# An antibody Fv against the CD59 homolog of Saimiriine herpesvirus 2

The surface covered by this binder consists of a few β-strands and the loops beside them, including the C-terminal stretch of the target chain. It mixes lysines with aliphatic, aromatic and polar side chains. The target is the surface glycoprotein CD59 homolog of Saimiriine herpesvirus 2.

Target sequence: LQCYNCSHSTMQCTTSTSCTSNLDSCLIAKAGSGVYYRCWKFDDCSFKRISNQLSETQLKYHCCKKNLCNVNKGIEN

Starting Fv, heavy and light variable domains: VH: QVQLVQSGAEVKKPGASVKVSCKASGYTFTNYYIHWVRQAPGQGLEWMGYIDPFDGDTKYNEKFKGKATMTSDTSASTAYMELSSLRSDDTAVYYCARSSMTDYDFDYWGQGTTVTVSS VL: DIVMTQSPSTLSASVGDRVTITCKASQSIRDWLAWYQQKPGKAPKLLISDASSLQSGVPSRFSGSGSGTEFTLTISSLQPDDFATYFCQQDIPTSPTFGQGTKLEIK

The two are predicted to dock like this:
């Protein structure tokens, strides 16, 4: 599985990585003005787990299971 | 159970404005975008824009900039679209629909609000 | 904007027929295409996402295929409930656009 992998970016994420076999999904999480892009375990796709691991108390998030699916459609090219 | 419920039909005169509401239930309102799509009588679907209830960010189709204003009230789980300076060619059904931030696949739609502009 | 062109505009068919509706994008949209069904007086209903992924509760007689610029929606054995207007929609990270629609009528 390939996912975008950027730390708290305010711009389009163009960096990708191959996920380890235990990370079966791609995460996108918005907190403040920035967005996190990660490989993620789908069973950990919840507010509590994401909030704890990213140290963010206010966030919206989505997990998906296709290559490079964690795009931010809210950012124009 | 996800549901989007829109306000009722409106009849307006040219030059007036109208505000359509879209109340969401059955999901975390701030986790999804609310899009607005219009359908003129006998016509196809036309995307107007979205609001992100998480932070109030909006994006408009260029065609509707200055015509439509999209807002939300997170405490009421409700999105709004106001149409200004109505003309007869603004007569249409206006839908709200939700999407994730990664896919603009509209999996749930409101029932539509008919706006009729006539003198 | 990406122009989505559907063909045919109107299709007449009988119950039991196999029908195919085509959607063409003015530039590559990968597999980021959705299909909707709309009956008169009703909101559109999402049938297919990502060109070929069937939504939950949609009958298996519906299928989608294609990538890049050309996409098809196929109904393998038409049922009375399938007479409706069908729209394709692209969702790449610009502004989403819809095809003009294909009205499927009873012959």
């Amino acid at each position: 599985l390939q996912c975008y992998n950027c730390s708290h970016s305010t711009m389009q994420c163009t960096t990708s990585t191959s996920c380890t076999s235990n990370l079966d999904s791609c995460l996108i999480a918005k907190a403040g003005s920035g967005v996190y892009y990660r490989c993620w375990k789908f069973d950990d796709c919840s507010f509590k787990r994401i909030s704890n691991q990213l140290s963010e108390t206010q966030l919206k998030y989505h997990c998906c299971k296709k290559n490079l699916c964690n795009v931010n459609k809210g950012i124009e090219n | 159970q996800v549901q989007l419920v829109q306000s009722g039909a409106e009849v307006k005169k040219p030059g007036a404005s109208v505000k359509v509401s879209c109340k969401a239930s059955g999901y975390t309102f701030t986790n999804y975008y609310i899009h607005w799509v219009r359908q003129a009588p006998g016509q196809g679907l036309e995307w107007m824009g979205y609001i992100d209830p998480f932070d109030g960010d909006t994006k408009y189709n260029e065609k509707f900039k200055g015509k439509a204003t999209m807002t939300s009230d997170t405490s009421a789980s409700t999105a709004y679209m106001e149409l200004s300076s109505l003309r007869s060619d603004d007569t249409a059904v206006y839908y709200c629909a939700r999407s994730s931030m990664t896919d603009y696949d509209f999996d749930y739609w409101g029932q539509g609000t008919t706006v009729t502009v006539s003198s | 904007d990406i122009v989505m062109t559907q063909s045919p505009s109107t299709l007449s068919a009988s119950v039991g027929d196999r029908v195919t509706i085509t959607c063409k994008a003015s530039q590559s949209i990968r597999d980021w295409l959705a299909w909707y069904q709309q009956k008169p007086g009703k909101a559109p209903k999402l049938l297919i996402s990502d060109a070929s992924s069937l939504q939950s509760g949609v009958p298996s007689r519906f299928s989608g295929s294609g990538s890049g610029t050309e996409f098809t929606l196929t109904i393998s054995s038409l049922q009375p409930d399938d007479f409706a207007t069908y729209f394709c929609q692209q969702d790449i990270p610009t502004s989403p656009t819809f095809g003009q629609g294909t009205k499927l009528e009873i012959k």

Residues are numbered sequentially along each chain, not by an antibody scheme. All structures and changes in binding described here are computed, and none is measured. In each round a script makes one or more replacements in the incumbent, the best design so far.

## Round 1: heavy N31Q, S100T and M101I

When heavy N31Q, S100T and M101I are applied, predicted binding stays about the same. The first lengthens an amide in CDR-H1, and the others put β-branched side chains into CDR-H3. Neither design can be placed reliably on the target, so contacts offer no explanation. The starting design remains the incumbent.

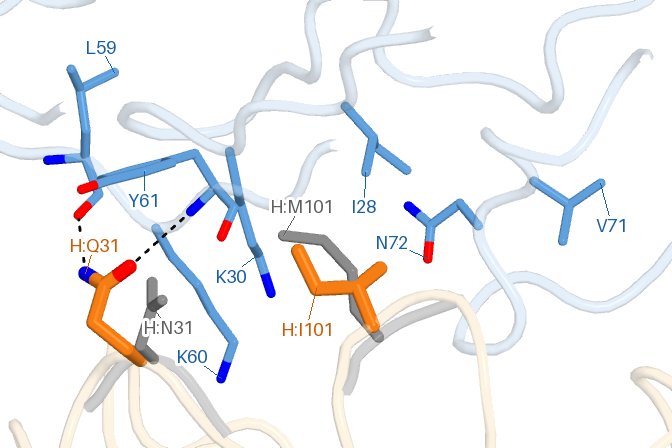
Heavy M101I and N31Q near target Ile28, Lys60 and Tyr61, with old side chains gray, new ones orange and target residues blue. These views use one predicted model apiece and draw its polar contacts as dashes; the text counts only contacts that most of the models share.

## Round 2: heavy M101I

Scoring of heavy M101I alone places its predicted binding below the incumbent's. A flexible side chain gives way to a shorter, stiffer one, but with both poses uncertain the cause of the loss is unknown. The replacement is dropped.

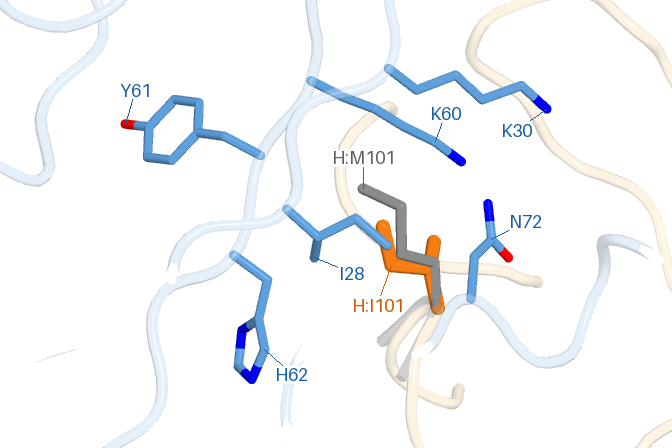
Heavy M101I with target Ile28, Lys30, Lys60 and Tyr61.

## Round 3: heavy N31D

Against the incumbent, the heavy N31D variant loses on predicted affinity and is discarded. A carboxylate might seem suited to a lysine-rich surface, but no dependable pose emerges to show whether it finds a partner.

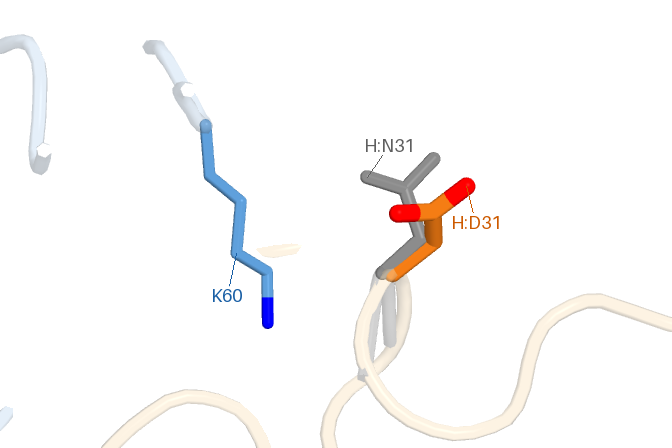
Heavy N31D and target Lys60, with the old binder laid onto the new pose.

## Round 4: heavy S100T

When heavy S100T is applied alone, binding is predicted to strengthen. The previously uncertain pose becomes well defined, with heavy Thr100 resting against target His62. Threonine keeps serine's hydroxyl and adds a methyl group, which may both fit the histidine ring and restrain CDR-H3. This variant becomes the incumbent.

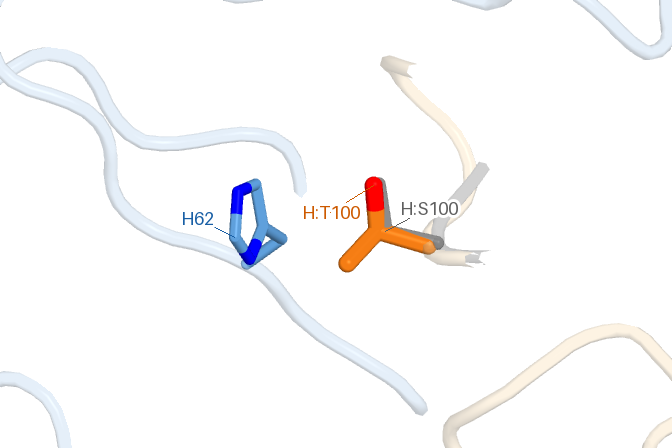
Heavy S100T beside target His62.

## Round 5: heavy M101I and T102S

Scoring puts heavy M101I with T102S above the incumbent in predicted binding. Heavy Ile101 retains methionine's contacts with target Ile28 and Lys60 and its main-chain hydrogen bond to Lys73, while trading Tyr61 for Asn72. Heavy Ser102 gives up threonine's contacts with target His62 and Asn70, stays against Val71, and forms hydrogen bonds to the Val71 backbone and to Lys73.

Elsewhere, heavy Tyr33, heavy Tyr104 and light Trp32 gain contacts with target Lys60, Gly74 and Val71, respectively. M101I was unfavorable alone, so either serine supplies the gain or isoleucine needs its new neighbors. Both replacements are carried forward.

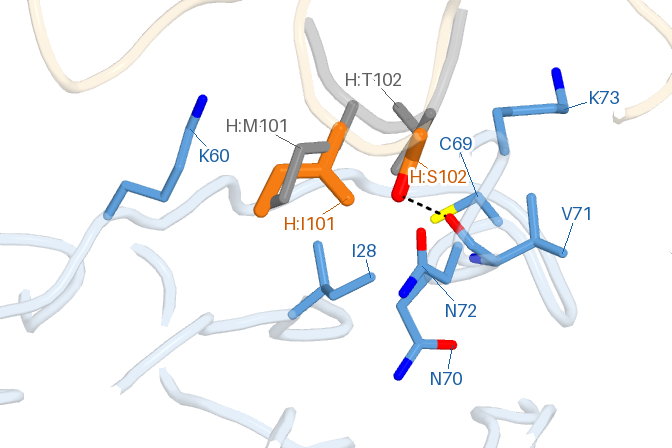
Heavy M101I and T102S with target Ile28, Lys60, Val71 and Lys73.

## Round 6: heavy S102Y and light D91Y

Against the incumbent, the variant with heavy S102Y and light D91Y loses heavily on predicted affinity. Heavy Ser102 had hydrogen-bonded to target Val71, and light Asp91 had formed a salt bridge with target Lys73. Now no reliable pose remains. Crowding, the lost charge or both may be responsible, and neither tyrosine is kept.

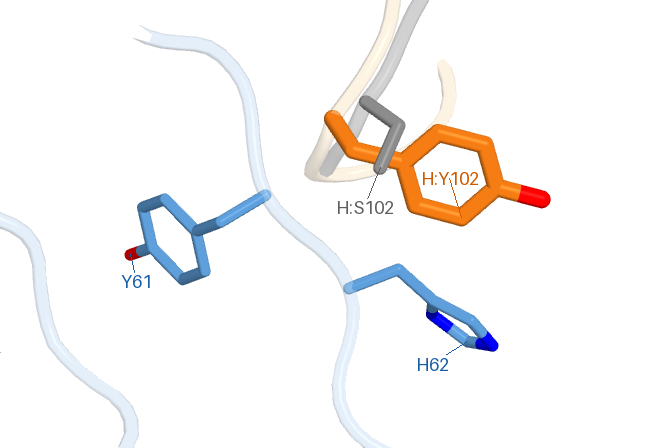
Heavy S102Y with target Tyr61 and His62, the old binder superimposed on the new pose.

## Round 7: light W32E

When light W32E is applied, binding is expected to persist about unchanged. The tryptophan in CDR-L1 lies against target Val71 and Lys73, whereas glutamate forms a salt bridge with Lys73. Light Asp31 also pairs with target Lys66, but heavy Ser102 loses its hydrogen bond to Lys73. Gains and losses appear to cancel, and the incumbent stands.

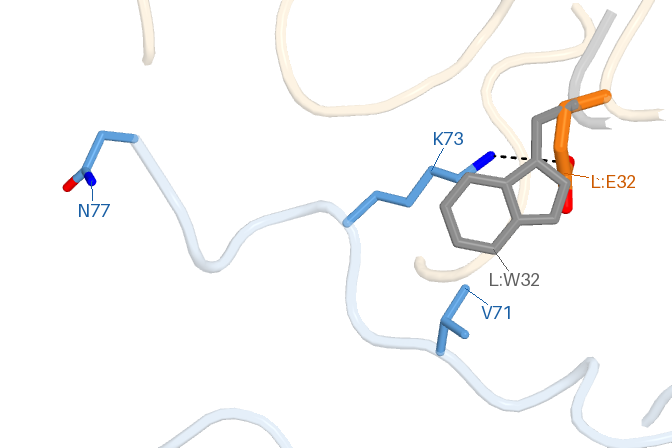
Light W32E with target Val71, Lys73 and Asn77.

## Round 8: heavy D103Y

Scoring of heavy D103Y places it below the incumbent in predicted affinity. In CDR-H3, a hydrogen bond to target His62 becomes a packing contact with the same residue. That exchange may be a poor one in this setting, even though heavy Trp47 and Tyr50 now reach target Ile75. Aspartate stays.

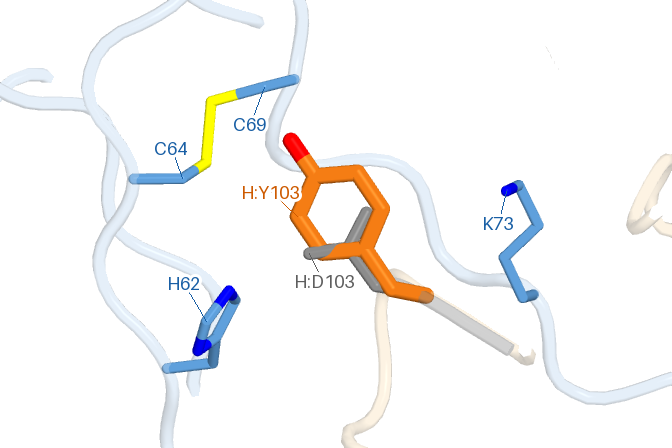
Heavy D103Y with target His62, Cys64, Cys69 and Lys73.

## Round 9: heavy N31Q, D103Y and Y104F

Against the incumbent, the variant with heavy N31Q, D103Y and Y104F roughly ties on predicted affinity. Heavy Asn31 touches target Lys60 and bonds to the Tyr61 backbone, while the longer glutamine reaches the backbones of both Leu59 and Tyr61.

Heavy Tyr103 exchanges the hydrogen bond to target His62 for contact with His62 and Cys64. Heavy Phe104 stays against target Lys73 but, lacking a hydroxyl, loses the bonds to the Lys73 and Gly74 backbones. The effects seem to offset one another, and the set is not adopted.

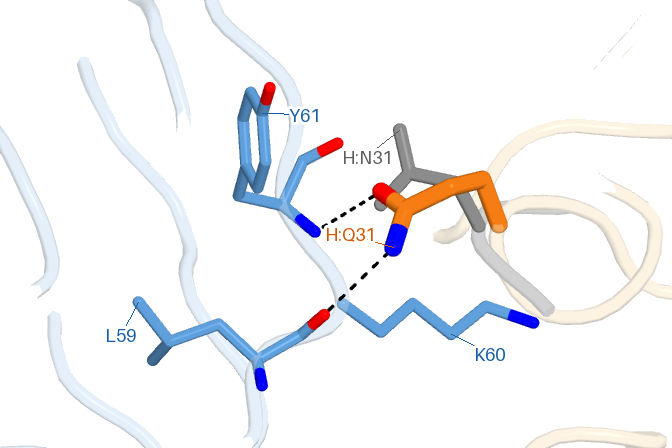
Heavy N31Q with target Leu59, Lys60 and Tyr61.

## Round 10: light P93D

When light P93D is applied, modelled binding holds about steady. This CDR-L3 position gives up proline's contact with target Lys73 for a hydrogen bond to Asn77. Contacts with target Lys66 and Cys69 appear elsewhere, while heavy Tyr104 loses its bond to Gly74. The trade looks even, and the incumbent is retained.

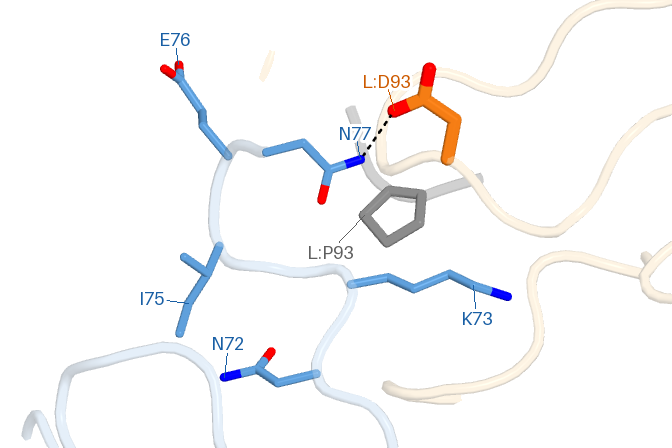
Light P93D with target residues Asn72, Lys73 and Asn77.

## Round 11: heavy F54E and T100A

Scoring leaves heavy F54E with T100A far below the incumbent in predicted binding, and the pose becomes uncertain. In the incumbent, heavy Phe54 of CDR-H2 nestles among target Lys30, Ala31, Gln58, Leu59 and Lys60, and heavy Thr100 meets His62. Glutamate probably cannot replace the ring's nonpolar surface, and alanine may be too small, though their effects cannot be separated. Both are rejected.

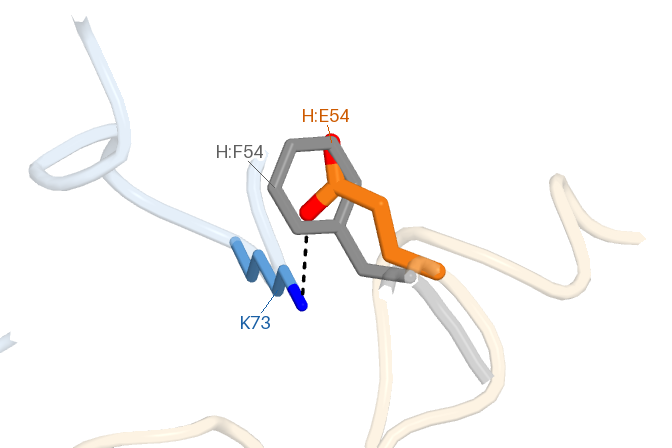
Heavy F54E and target Lys73, with the old binder laid onto the new pose.

## Round 12: heavy N31Q and Y104F, light P93R

Against the incumbent, the variant with heavy N31Q, heavy Y104F and light P93R wins on predicted affinity. Heavy Gln31 again bonds to the backbones of target Leu59 and Tyr61, and heavy Phe104 keeps its Lys73 contact without tyrosine's hydrogen bonds. The main chains of heavy Thr30 and Tyr32 gain bonds to target Lys60, and heavy Ser102 gains one to Cys69.

Light Arg93 only grazes target Lys73, where proline had rested, and light Asp91 loses its salt bridge, so local contacts do not explain what arginine contributes. All three replacements enter the incumbent.

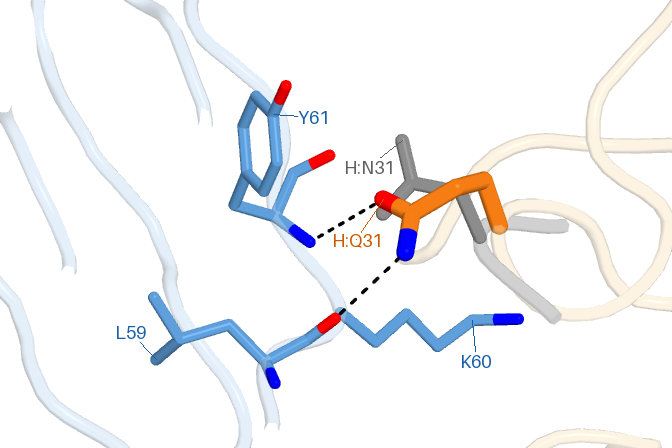
Heavy N31Q beside target Leu59, Lys60 and Tyr61.

## Round 13: heavy I101D

When heavy I101D is applied, binding is predicted to weaken sharply. Aspartate gains a salt bridge to target Lys60 and keeps the main-chain bond to Lys73, but loses isoleucine's contacts with Ile28 and Asn72. Heavy Gln31 also lets go of target Tyr61. The ion pair probably cannot repay the cost of placing a charge in a partly nonpolar site. Isoleucine stays.

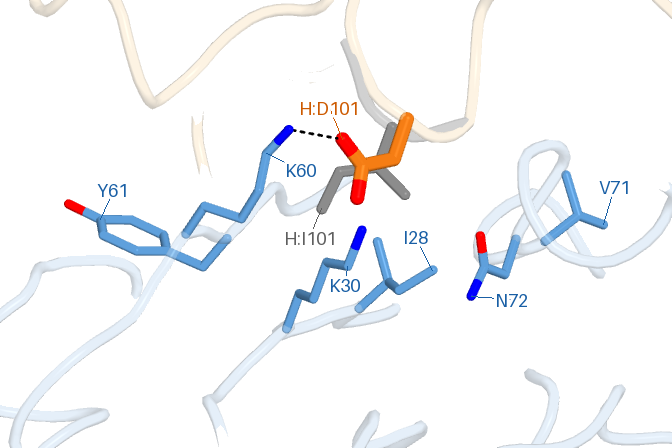
Heavy I101D with target Ile28, Lys60, Tyr61 and Asn72.

## Round 14: heavy F54E, T100H and D103F

Scoring of heavy F54E, T100H and D103F places the set far below the incumbent in predicted affinity, with no trustworthy pose. Heavy Asp103 had only brushed target His62 and Lys73, so losing the broad contact of heavy Phe54 or enlarging heavy Thr100 seems the likelier cause. No replacement is isolated, and none is kept.

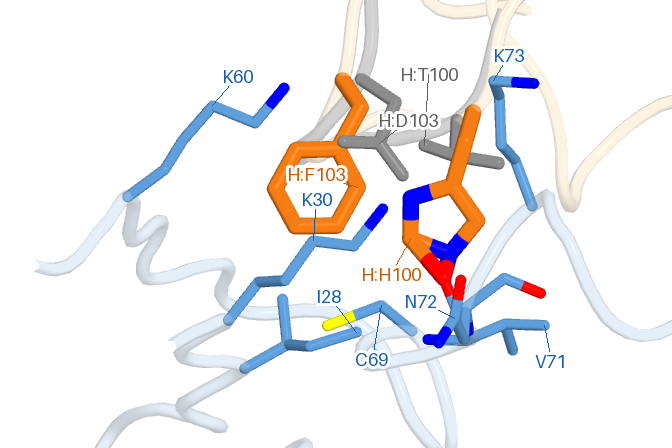
Heavy T100H and D103F with target Ile28, Lys60, Val71 and Lys73, the old binder superimposed on the new pose.

## Round 15: heavy D103Y

Against the present incumbent, the heavy D103Y variant wins on predicted affinity and takes its place. Where aspartate made only glancing contacts, tyrosine lies against target Cys64 and Cys69. Heavy Ile101 also gains target Lys30 and Tyr61, and the light Ile92 backbone bonds to target Asn77.

In round 8 the same replacement cost a hydrogen bond and left the ring against target His62. Here that bond is already absent and the ring finds a more nonpolar surface, which may explain the reversal.

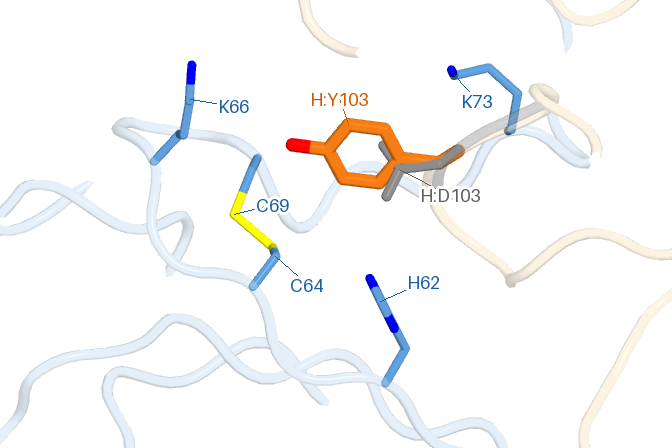
Heavy D103Y with target His62, Cys64, Lys66 and Cys69.

## Round 16: heavy T100S and S102T, light R93P

When heavy T100S, heavy S102T and light R93P are applied, binding is expected to weaken greatly. All three restore starting residues, and the pose becomes unreliable. The contact of heavy Thr100 with target His62 and the bonds of heavy Ser102 to Cys69 and Val71 are plausible casualties. Light Arg93 touches the target only lightly but may matter too. The incumbent stands.

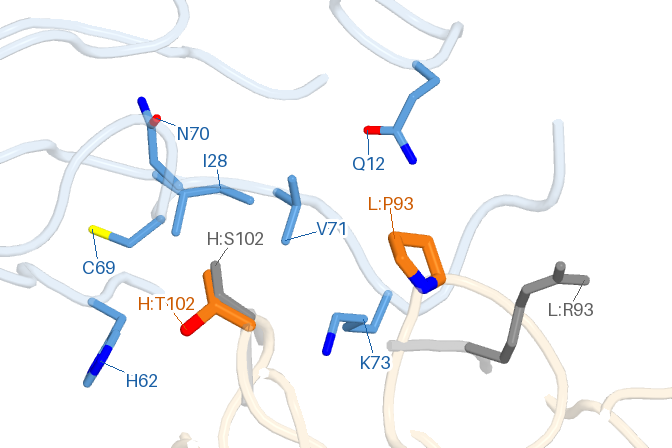
Heavy S102T and light R93P with target His62, Cys69, Val71 and Lys73.

## The resulting design

The best design is that of round 15, with a confident modelled interface and predicted binding far better than at the start. It carries heavy N31Q, S100T, M101I, T102S, D103Y and Y104F, and light P93R.

Final sequences: VH: QVQLVQSGAEVKKPGASVKVSCKASGYTFTQYYIHWVRQAPGQGLEWMGYIDPFDGDTKYNEKFKGKATMTSDTSASTAYMELSSLRSDDTAVYYCARSTISYFDFDYWGQGTTVTVSS VL: DIVMTQSPSTLSASVGDRVTITCKASQSIRDWLAWYQQKPGKAPKLLISDASSLQSGVPSRFSGSGSGTEFTLTISSLQPDDFATYFCQQDIRTSPTFGQGTKLEIK

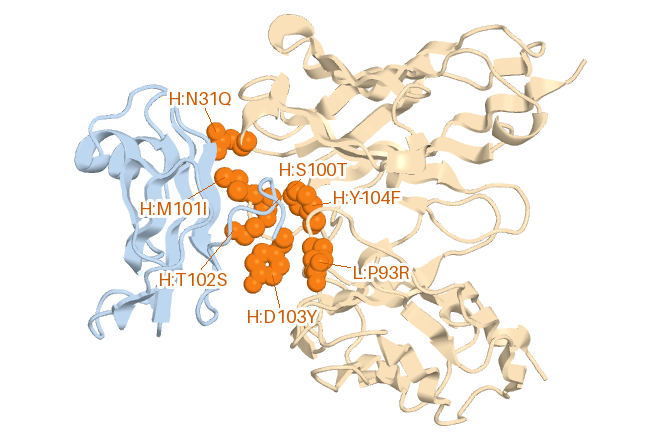
The whole final complex, with the target pale blue, the binder pale orange and side chains that differ from the start as orange spheres.

## What this target wants from a binder

The predictions favor a CDR-H3 that joins the target's strands to its C-terminal loop. This means threonine at heavy 100 against target His62, a hydrophobic residue at heavy 101 against Ile28 and Lys60, and a small hydroxyl at heavy 102 for the Cys69 and Val71 backbones. Aromatic rings at heavy 103 and 104 cover the target's Cys64, Cys69 and Lys73, although tyrosine at 103 helps only after the replacements of round 12.

Around this core, the favored design has an aromatic ring at heavy 54 and a glutamine at heavy 31 that reaches the target's backbone. Heavy Asp52 and Asp55 together engage target Lys30 and Lys60. Light Asp50 pairs with target Lys66, and light Asp91 again pairs with Lys73 in the final model. Arginine at light 93 also appears useful despite its faint contacts, since it alone separates the final design from the round 9 variant.

The predictions do not favor adding acids simply because the target offers lysines: every variant with a new carboxylate ties or loses. They argue against an acid at heavy 101 and, less directly because the replacements came in groups, against bulk at heavy 102 or giving up heavy Phe54, heavy Thr100 or light Asp91.